# Mutating an antibody Fv against integration host factor subunit beta

## The target and its site

The target is the beta subunit of integration host factor, a bacterial protein that bends DNA.

Target sequence: MTKSELISRLAARFPQLVTKDAELSVKMILDAMAKSLTEGQRIEIRGFGSFDLNYRPPRIGRNPKSGEKVHVPEKYVPHFKAGKEMRERVDYQKD

The binder is an antibody Fv, with variable domains VH and VL.

Starting design: VH: QVQLVQSGAELKKPGSSVKVSCKASGYTFTDYSMNWVKQAPGQGLEWIGRIFPHDGITHYNQDFKDKATLTVDKSTNTAYMELSSLRSEDTAVYYCARNVDNRLLDWGQGTLVTVSS VL: DIQMTQSPSTLSASVGDRVTITCKASENVRNYLSWYQQKPGKAPKLLIYGASTLQTGVPSRFSGSGSGTDFTLTISSLQPDDFATYYCGQNRGLLVTFGQGTKVEVK

A model of the two together, with the target as the first chain:
């Protein structure tokens, strides 16, 4: 599911929202989440999961096609951890 | 040996701009973010922002978003901070500092910028 | 913005004293807390990172403790070289915030 698909589903479910309002709502939610992570806050959504920033130090990797060494600089990456309810919803077994 | 060598002291008039340089050596310049810190006379440390040299992405303290512009020149391993529309409260020592493993480990010697009418 | 509050602002001490400086964050910063030492006319020097990890080359009389919002820098036996100003700094995310500083002076 893409951002555009999410906006379309939201607009379709709530006829009182024009498409522009649905777009702004999704953008505001995503911007608020991004701002929180940038400021070092954890995002917790009960029943869903949590987001945090993980630091990755610089390293030397390899180009898988050429085998040449590639410098990978330091970066901060968002990391999602699924909550218990989310893990149970996606981890269903037939045995 | 990591070294961060900053440009010399600046004396500026209100309303002008200044560009402070920070030349890095002894490490892979594009691997680590460069940070800038302000210290007004007799005051504490205030973080201005950071820049990731490999792609030029910046993050700013909200208080400095309209005051400071951070750039890099990868060919000379040099970071720059430009301060615009200088006022007397911009008088301070400005430091560059390299982030290493989520800490400000290496610091430049500082650059005094004095703004006087 | 995460605010960092240090106490005391100024501390008078003698060589040999145990010195304790505190730093309080307005929000949980987990262990993303560093301590810096600064002498007049010099750049800050990193002492402690990750709340409690001693930077290479820093004397073992320095120690850090705490997590979340409350942090402490301790100098177990103050030496003449330790008269300086100390700053805490949080770096949980991509933004950095410093405390206002604690000046350690000769009594």
């Amino acid at each position: 599911m893409t951002k555009s698909e999410l906006i379309s589903r939201l607009a379709a479910r709530f006829p009182q929202l024009v498409t522009k309002d649905a777009e702004l709502s999704v953008k505001m939610i995503l911007d608020a989440m991004a701002k929180s992570l940038t400021e070092g806050q954890r995002i917790e959504i009960r029943g869903f999961g949590s987001f945090d920033l993980n630091y990755r130090p610089p390293r030397i990797g390899r180009n898988p096609k050429s085998g040449e060494k590639v410098h990978v600089p330091e970066k901060y990456v968002p990391h999602f951890k699924a909550g218990k309810e989310m893990r149970e919803r996606v981890d269903y077994q037939k045995d | 040996q990591v070294q961060l060598v900053q440009s010399g002291a600046e004396l500026k008039k209100p309303g002008s701009s200044v560009k402070v340089s920070c030349k890095a050596s002894g490490y892979t310049f594009t691997d680590y973010s460069m940070n800038w810190v302000k210290q007004a006379p007799g005051q504490g440390l205030e973080w201005i922002g950071r820049i990731f040299p490999h792609d030029g992405i910046t993050h700013y303290n909200q208080d400095f978003k309209d005051k400071a512009t951070l750039t890099v020149d990868k060919s000379t391993n040099t970071a720059y901070m430009e301060l615009s529309s200088l006022r007397s409260e911009d008088t301070a020592v400005y430091y560059c500092a390299r982030n290493v493993d989520n800490r400000l480990l290496d610091w430049g010697q500082g650059t005094l910028v004095t703004v006087s009418s | 913005d995460i605010q960092m509050t240090q106490s005391p602002s100024t501390l008078s001490a003698s060589v040999g004293d145990r010195v304790t400086i505190t730093c309080k964050a307005s929000e949980n910063v987990r262990n993303y807390l560093s301590w810096y030492q600064q002498k007049p006319g010099k750049a800050p020097k990193l002492l402690i990172y990750g709340a409690s990890t001693l930077q290479t080359g820093v004397p073992s009389r320095f120690s850090g403790s705490g997590s979340g919002t409350d942090f402490t820098l301790t100098i177990s036996s103050l030496q003449p070289d330790d008269f300086a100003t100390y700053y805490c700094g949080q770096n949980r995310g991509l933004l950095v915030t410093f405390g206002q500083g604690t000046k350690v002076e000769v009594k």

The site spans a helix end and adjoining loop (Lys35 and Thr38 to Gln41), strand residues including Leu53, Tyr55, His71 and Tyr76, and the loop residues Pro58, Pro73 and Glu74. Binder residues are marked VH or VL, unmarked residues belong to the target, and numbering is sequential along each chain. Every structure and binding outcome here is computed, and none is measured.

Each candidate mutates the running best, initially the starting design.

## The edges of the interface

The first candidate combines VH Tyr32 to His with VL Arg92 to Tyr. The original tyrosine rests on Pro58, while the arginine lies against Gly40 and hydrogen-bonds to its backbone. Once these mutations are made, the binder is predicted to grip the target far more loosely than the running best does. No reliable pose emerges, so neither mutation can be singled out.

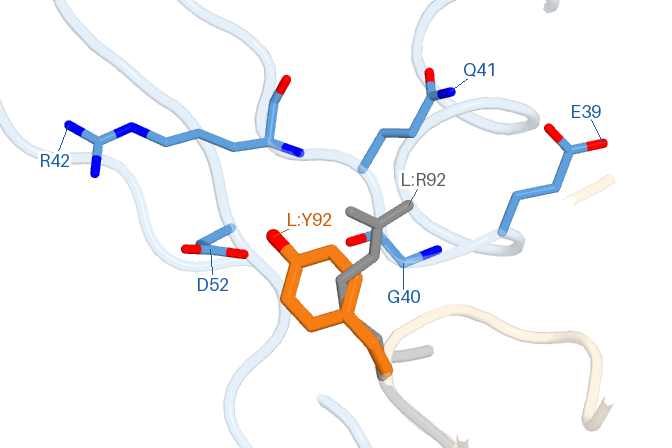
VL Arg92 to Tyr near Glu39, Gly40 and Gln41, overlaid on the earlier pose, with the old side chain gray, the new one orange and target residues blue. The close-ups each come from a single predicted structure, whose polar contacts are dashed; a bond that most other predictions lack is treated as absent in the text.

VH Phe52 to Lys is paired with VL Arg30 to Tyr. The phenylalanine packs against Glu74 and Tyr76, and the arginine forms a salt bridge with Asp52. Set against the running best, this variant is a weaker predicted binder. Its placement is uncertain, but giving up an aromatic surface and a charge pair together is plausibly costly.

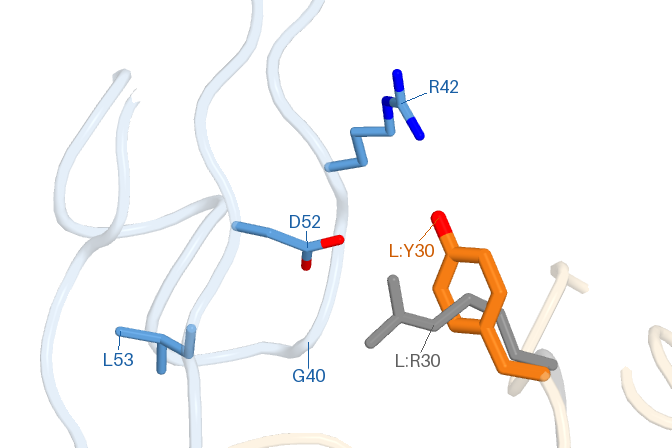
VL Arg30 to Tyr near Arg42 and Asp52, overlaid on the earlier pose.

VH His54 to Lys and VH Asp101 to Met replace a ring lying on Pro73 and a residue whose backbone bonds to Tyr55. In comparison to the running best, the binder shows a large loss of predicted affinity. The model finds no dependable arrangement, though a flexible lysine may cover proline less well than a ring does.

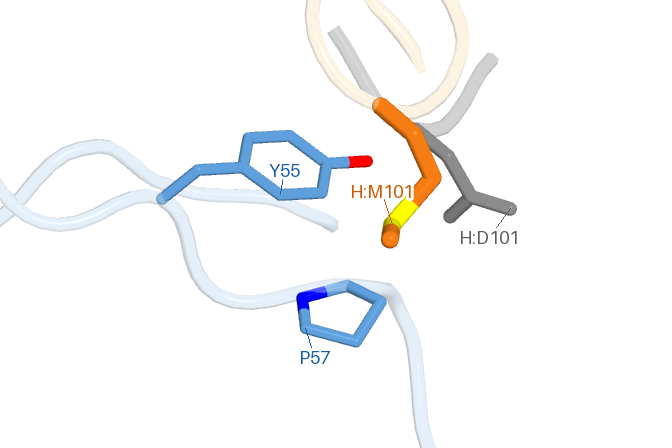
VH Asp101 to Met near Tyr55 and Pro57, overlaid on the earlier pose.

VH His59 to Thr alters a residue that only grazes Thr38, and VL Arg30 to Asn alters the partner of Asp52. This variant is expected to lose affinity. Its pose is unresolved, but both candidates lacking VL Arg30 fare worse, which suggests that the salt bridge helps.

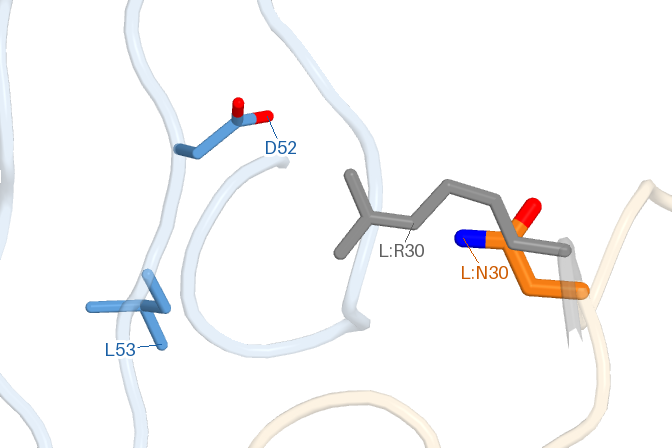
VL Arg30 to Asn near Asp52 and Leu53.

## CDR-L3 and the heavy-chain loops

VH Asp31 to Leu accompanies VL Leu94 to Tyr. The aspartate touches Pro58, hydrogen-bonds to His71 and pairs backbones with Glu74. The leucine sits among Thr38, Leu53 and Tyr76, with a backbone bond to Thr38. Applied to this binder, the mutations yield a looser predicted binder. No pose is trustworthy, and either the lost polar side chain or the added bulk could be responsible.

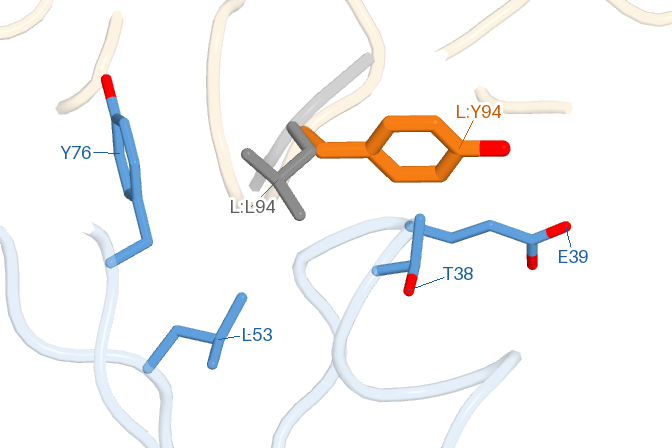
VL Leu94 to Tyr near Thr38, Leu53 and Tyr76, overlaid on the earlier pose.

VH Asp101 to Gly and VL Leu94 to Phe revisit the backbone bond to Tyr55 and the packing beside Leu53. The predicted grip neither tightens nor loosens appreciably, and the running best stands. Glycine keeps the bond, which needs no side chain. Phenylalanine exchanges Thr38 for Gly40 while still covering Leu53 and Tyr76, and VH Tyr32 reaches Glu74, so gains and losses may balance.

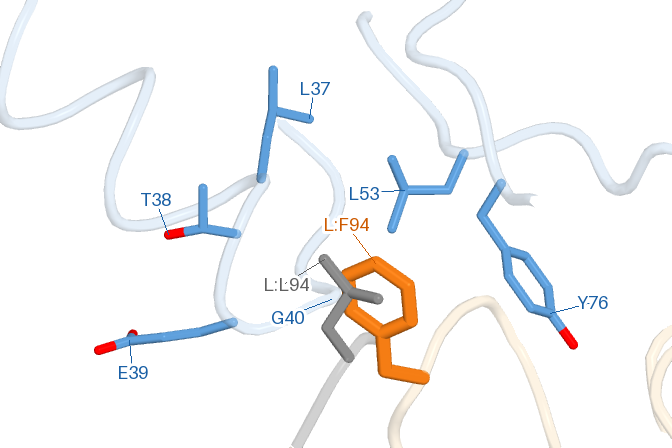
VL Leu94 to Phe among Thr38, Gly40, Leu53 and Tyr76.

VH His54 to Ile and VL Leu94 to Ser change the residues covering Pro73 and the patch of Thr38, Leu53 and Tyr76. With both made, the binder is expected to hold the target far more loosely than the running best does. It has no settled pose. Serine is probably too small to fill the leucine's place, although the isoleucine may share the blame.

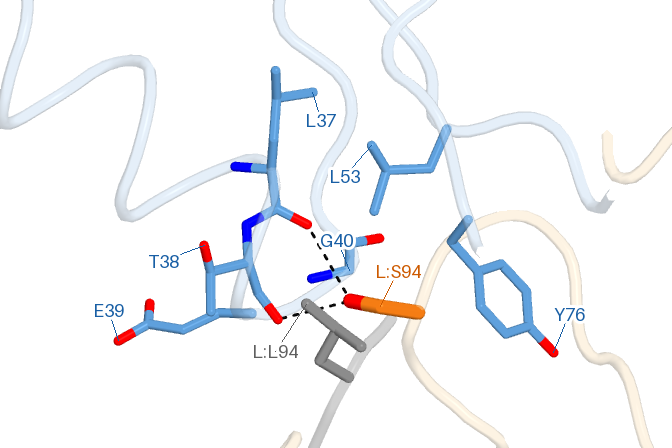
VL Leu94 to Ser near Thr38, Leu53 and Tyr76.

## CDR-H3 beside Tyr55 and Tyr76

VH Tyr32 to His, at the Pro58 contact, returns alongside VH Asn102 to His. The asparagine packs against Tyr55 and Tyr76 and hydrogen-bonds to the latter. Set against the running best, this variant is a stronger predicted binder, and both mutations are carried forward. VH His32 still rests on Pro58, and VH His102 touches both tyrosines without the hydrogen bond, so a ring may suit this aromatic surface. VL Glu27 now lies near the like-charged Glu39. Because VH His32 is tolerated here, the first candidate's loss more likely stems from VL Tyr92.

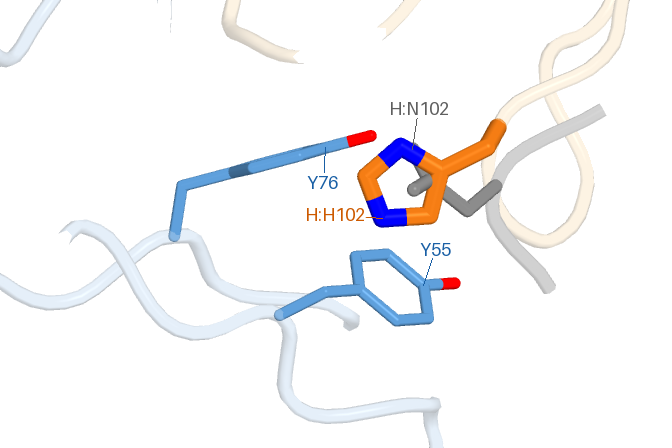
VH Asn102 to His beside Tyr55 and Tyr76.

VH Asn99 to His comes with VH Asp101 to Asn. The former residue hydrogen-bonds to Glu74 and Tyr76, while the latter packs on Tyr55 and bonds to it through the backbone. In comparison to the running best, the binder shows a gain in predicted affinity, and both mutations stay. All these contacts persist, and VH His99 adds packing on Tyr55. The unmutated VH Arg50 also engages, forming a salt bridge with Glu74 and both bonding to and packing on Tyr76. Added ring contact and less negative charge near Glu74 could each contribute.

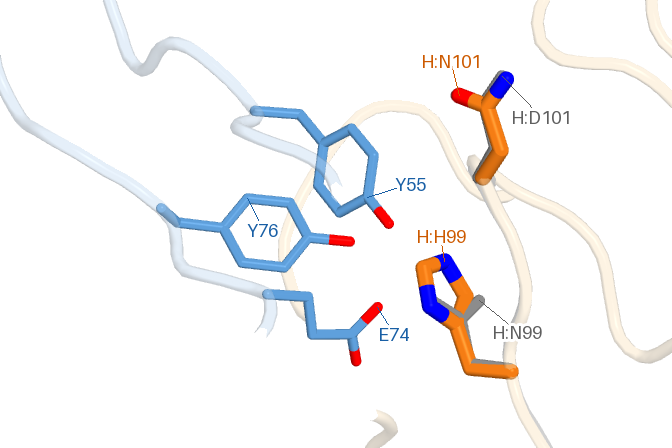
VH Asn99 to His and VH Asp101 to Asn near Tyr55, Glu74 and Tyr76.

## The light chain at the helix end

VL Glu27 to Lys is combined with VL Arg92 to Val. The glutamate sits close to Glu39, and the arginine bonds to the backbones of Glu39 and Gly40 while packing on Gly40 and Gln41. This variant is predicted to gain affinity and becomes the running best. VL Lys27 forms a salt bridge with Glu39 and lies against Gln41, albeit near the positive Lys35. VL Val92 merely brushes the target. Turning repulsion into attraction is the likelier benefit, though it is not tested alone.

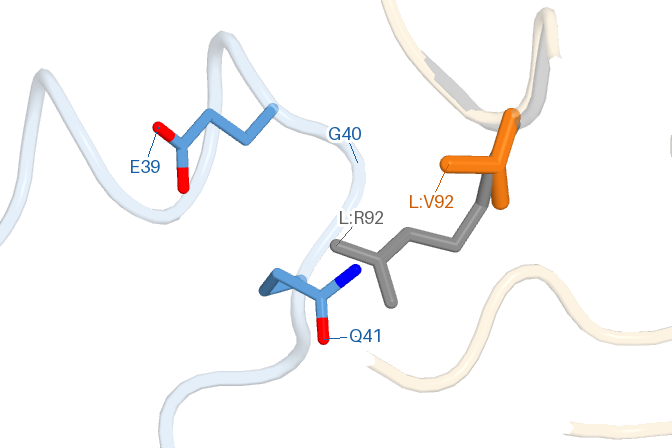
VL Arg92 to Val beside Glu39, Gly40 and Gln41.

VH Thr28 to His changes a contact with His71, and VL Leu94 to Gln changes the residue on Thr38, Leu53 and Tyr76. Together they yield a binder predicted to be roughly equivalent to the running best, which is retained. The histidine still meets His71. The glutamine keeps the backbone bond and its packing on Thr38 and Tyr76, perhaps enough to stand in for leucine. It loses Leu53, and VH Arg50 loses its salt bridge and packing, with no evident net cost.

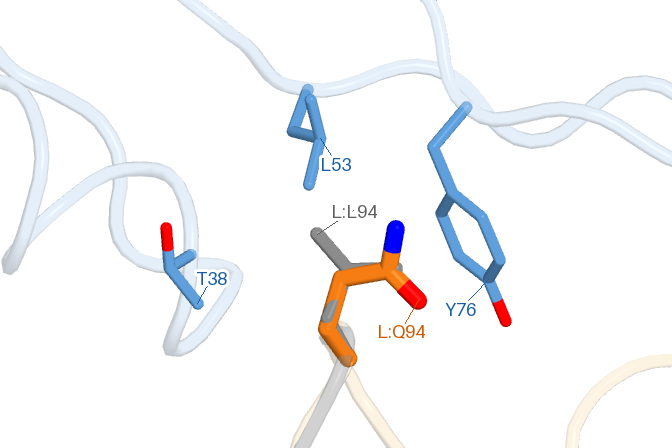
VL Leu94 to Gln near Thr38, Leu53 and Tyr76.

VL Lys27 to Glu reverses the charge facing Glu39, while VL Gly93 to Pro replaces a residue that skims Thr38 to Gly40 and Tyr76. The predicted grip loosens sharply. The glutamate makes no stable contact, the proline packs on Leu53 and Tyr76, and VL Leu94 reaches Gly40. VH Arg50 loses its salt bridge and packing, and VH His99 its bond to Tyr76. A lost charge pair and a stiffened loop may both disturb the fit.

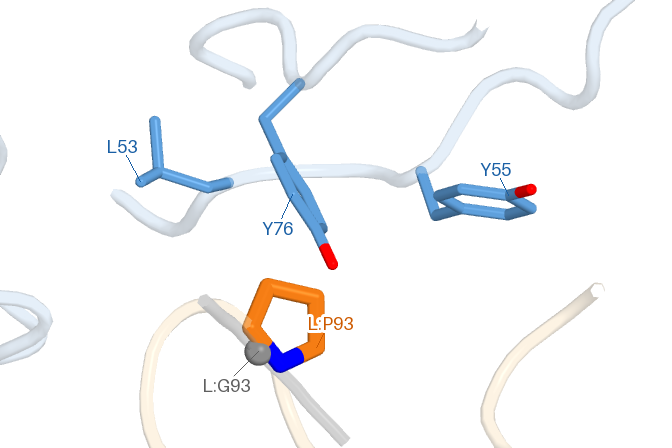
VL Gly93 to Pro near Leu53, Tyr55 and Tyr76, with the old binder overlaid on the new pose.

VH His54 to Tyr and VL Leu94 to Pro alter the Pro73 contact and the backbone bond to Thr38. Once they are made, the binder is predicted to grip far more loosely than the running best does. The tyrosine lands on Ile60 and His71 and the proline on Tyr55 and Tyr76, while VH Arg50 and VH His99 lose their bonds to Tyr76. Proline lacks a backbone NH and restricts the loop, which may explain the apparent shift.

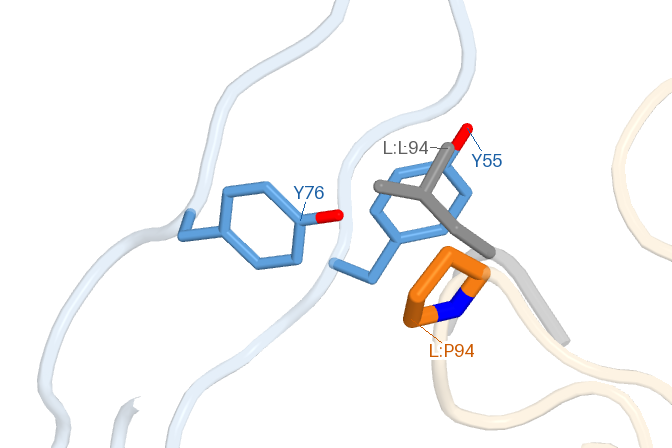
VL Leu94 to Pro near Tyr55 and Tyr76, with the old binder overlaid on the new pose.

## The surface around Tyr55, Glu74 and Tyr76

VH Asn101 to Leu and VL Asn28 to Asp change residues whose backbones bond to Tyr55 and Gln41, respectively. Set against the running best, this variant is an equivalent predicted binder and is not adopted. The aspartate preserves the Gln41 bond. The leucine leaves Tyr55 for Pro57, possibly an even trade.

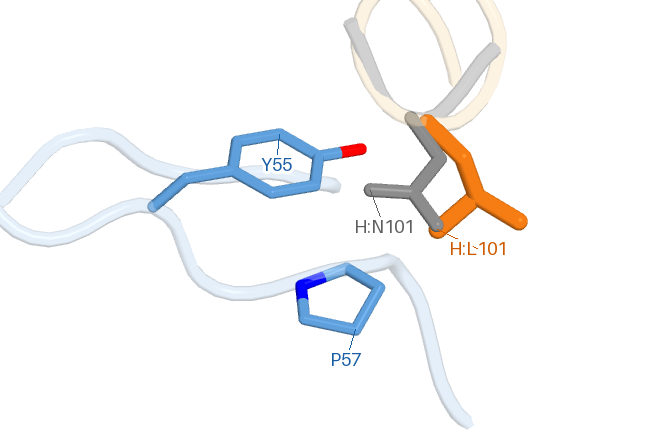
VH Asn101 to Leu near Tyr55 and Pro57.

VH Arg50 to Pro replaces a partner of Glu74 and Tyr76, and VH Asn101 to His replaces one of Tyr55. In comparison to the running best, the binder shows a loss of predicted affinity. The proline has no lasting target contact, and VL Leu95 leaves Thr38. The histidine keeps the Tyr55 contacts and adds Pro57, so removing the arginine, or placing proline in its strand, is the more probable cause.

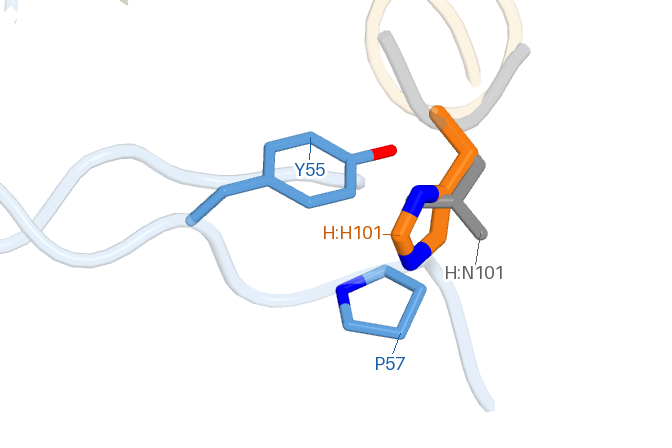
VH Asn101 to His beside Tyr55 and Pro57.

VH Ser33 to Gly is joined by VH Phe52 to Asn. The serine bonds to Glu74 through backbone and side chain, and the phenylalanine covers Glu74 and Tyr76. This variant is expected to lose much affinity. Glycine keeps only the backbone bond, asparagine scarcely reaches Pro73 and Glu74, and VH Arg50 loses its hold. New contacts from VH His32, VH Asn101 and VH His102 apparently cannot replace the side chains that enclosed Glu74.

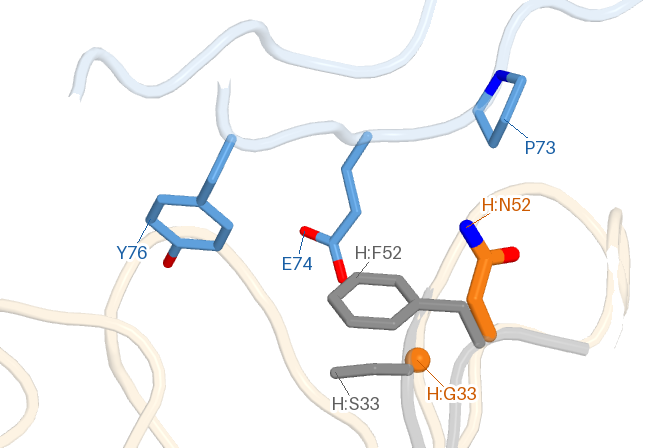
VH Phe52 to Asn and VH Ser33 to Gly near Pro73, Glu74 and Tyr76.

VH Asn101 to Asp restores a negative charge beside Tyr55, and VL Gly93 to Lys enlarges a residue that makes only glancing contacts. Applied to this binder, they yield a far looser predicted binder. The aspartate retains the Tyr55 contacts. The lysine forms a salt bridge with Asp52, packs on Gly40 and Leu53, and hydrogen-bonds with Leu53 and Tyr76, yet VH Arg50 lets go of Glu74 and Tyr76. The added bulk may displace the binder, although the restored charge could also matter.

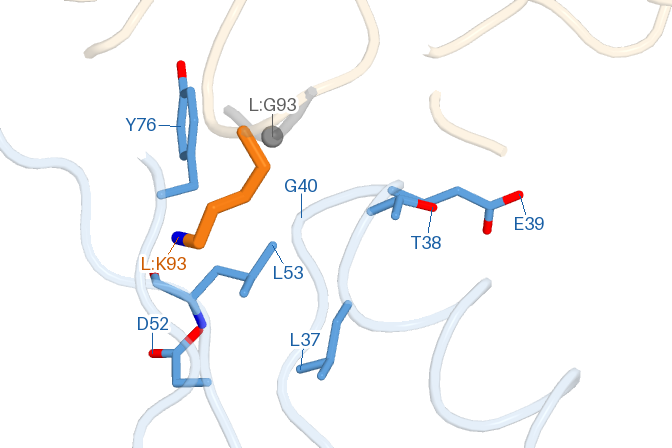
VL Gly93 to Lys near Gly40, Asp52, Leu53 and Tyr76.

## The assembled interface

The best design overall carries VH Tyr32 to His, VH Asn99 to His, VH Asp101 to Asn, VH Asn102 to His, VL Glu27 to Lys and VL Arg92 to Val. It is predicted to bind far better than the starting design, with a confidently modelled interface.

Final design: VH: QVQLVQSGAELKKPGSSVKVSCKASGYTFTDHSMNWVKQAPGQGLEWIGRIFPHDGITHYNQDFKDKATLTVDKSTNTAYMELSSLRSEDTAVYYCARHVNHRLLDWGQGTLVTVSS VL: DIQMTQSPSTLSASVGDRVTITCKASKNVRNYLSWYQQKPGKAPKLLIYGASTLQTGVPSRFSGSGSGTDFTLTISSLQPDDFATYYCGQNVGLLVTFGQGTKVEVK

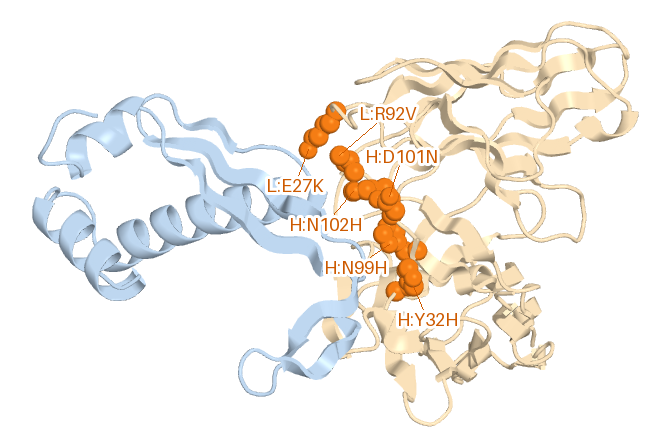
The whole final complex, with the target pale blue, the binder pale orange and side chains that differ from the start as orange spheres.

## What the target wants

Because mutations come in pairs, these preferences are inferences. The predictions favor surrounding Glu74 and Tyr76 with hydrogen-bond donors and rings: VH Ser33, VH Arg50, VH Phe52 and VH His99. They favor histidines at VH 99 and 102 against Tyr55, and a neutral residue at VH 101, where side-chain size seems to matter little. VH Asp31, VH His32 and VH His54 complete the heavy-chain surface on His71, Pro58 and Pro73.

In the light chain, the predictions favor a positive charge at VL 27 facing Glu39, and keeping VL Arg30. Valine suffices at VL 92. VL 94 suits a side chain that reaches Tyr76, with leucine retained and phenylalanine or glutamine tolerated.

The predictions disfavor candidates with serine, proline or tyrosine at VL 94, tyrosine at VL 92, or proline or lysine in place of VL Gly93. The same holds for every tested replacement of VH Arg50, VH Phe52 and VH His54. New contacts appear to be of little use when they come at the expense of the network around Glu74 and Tyr76.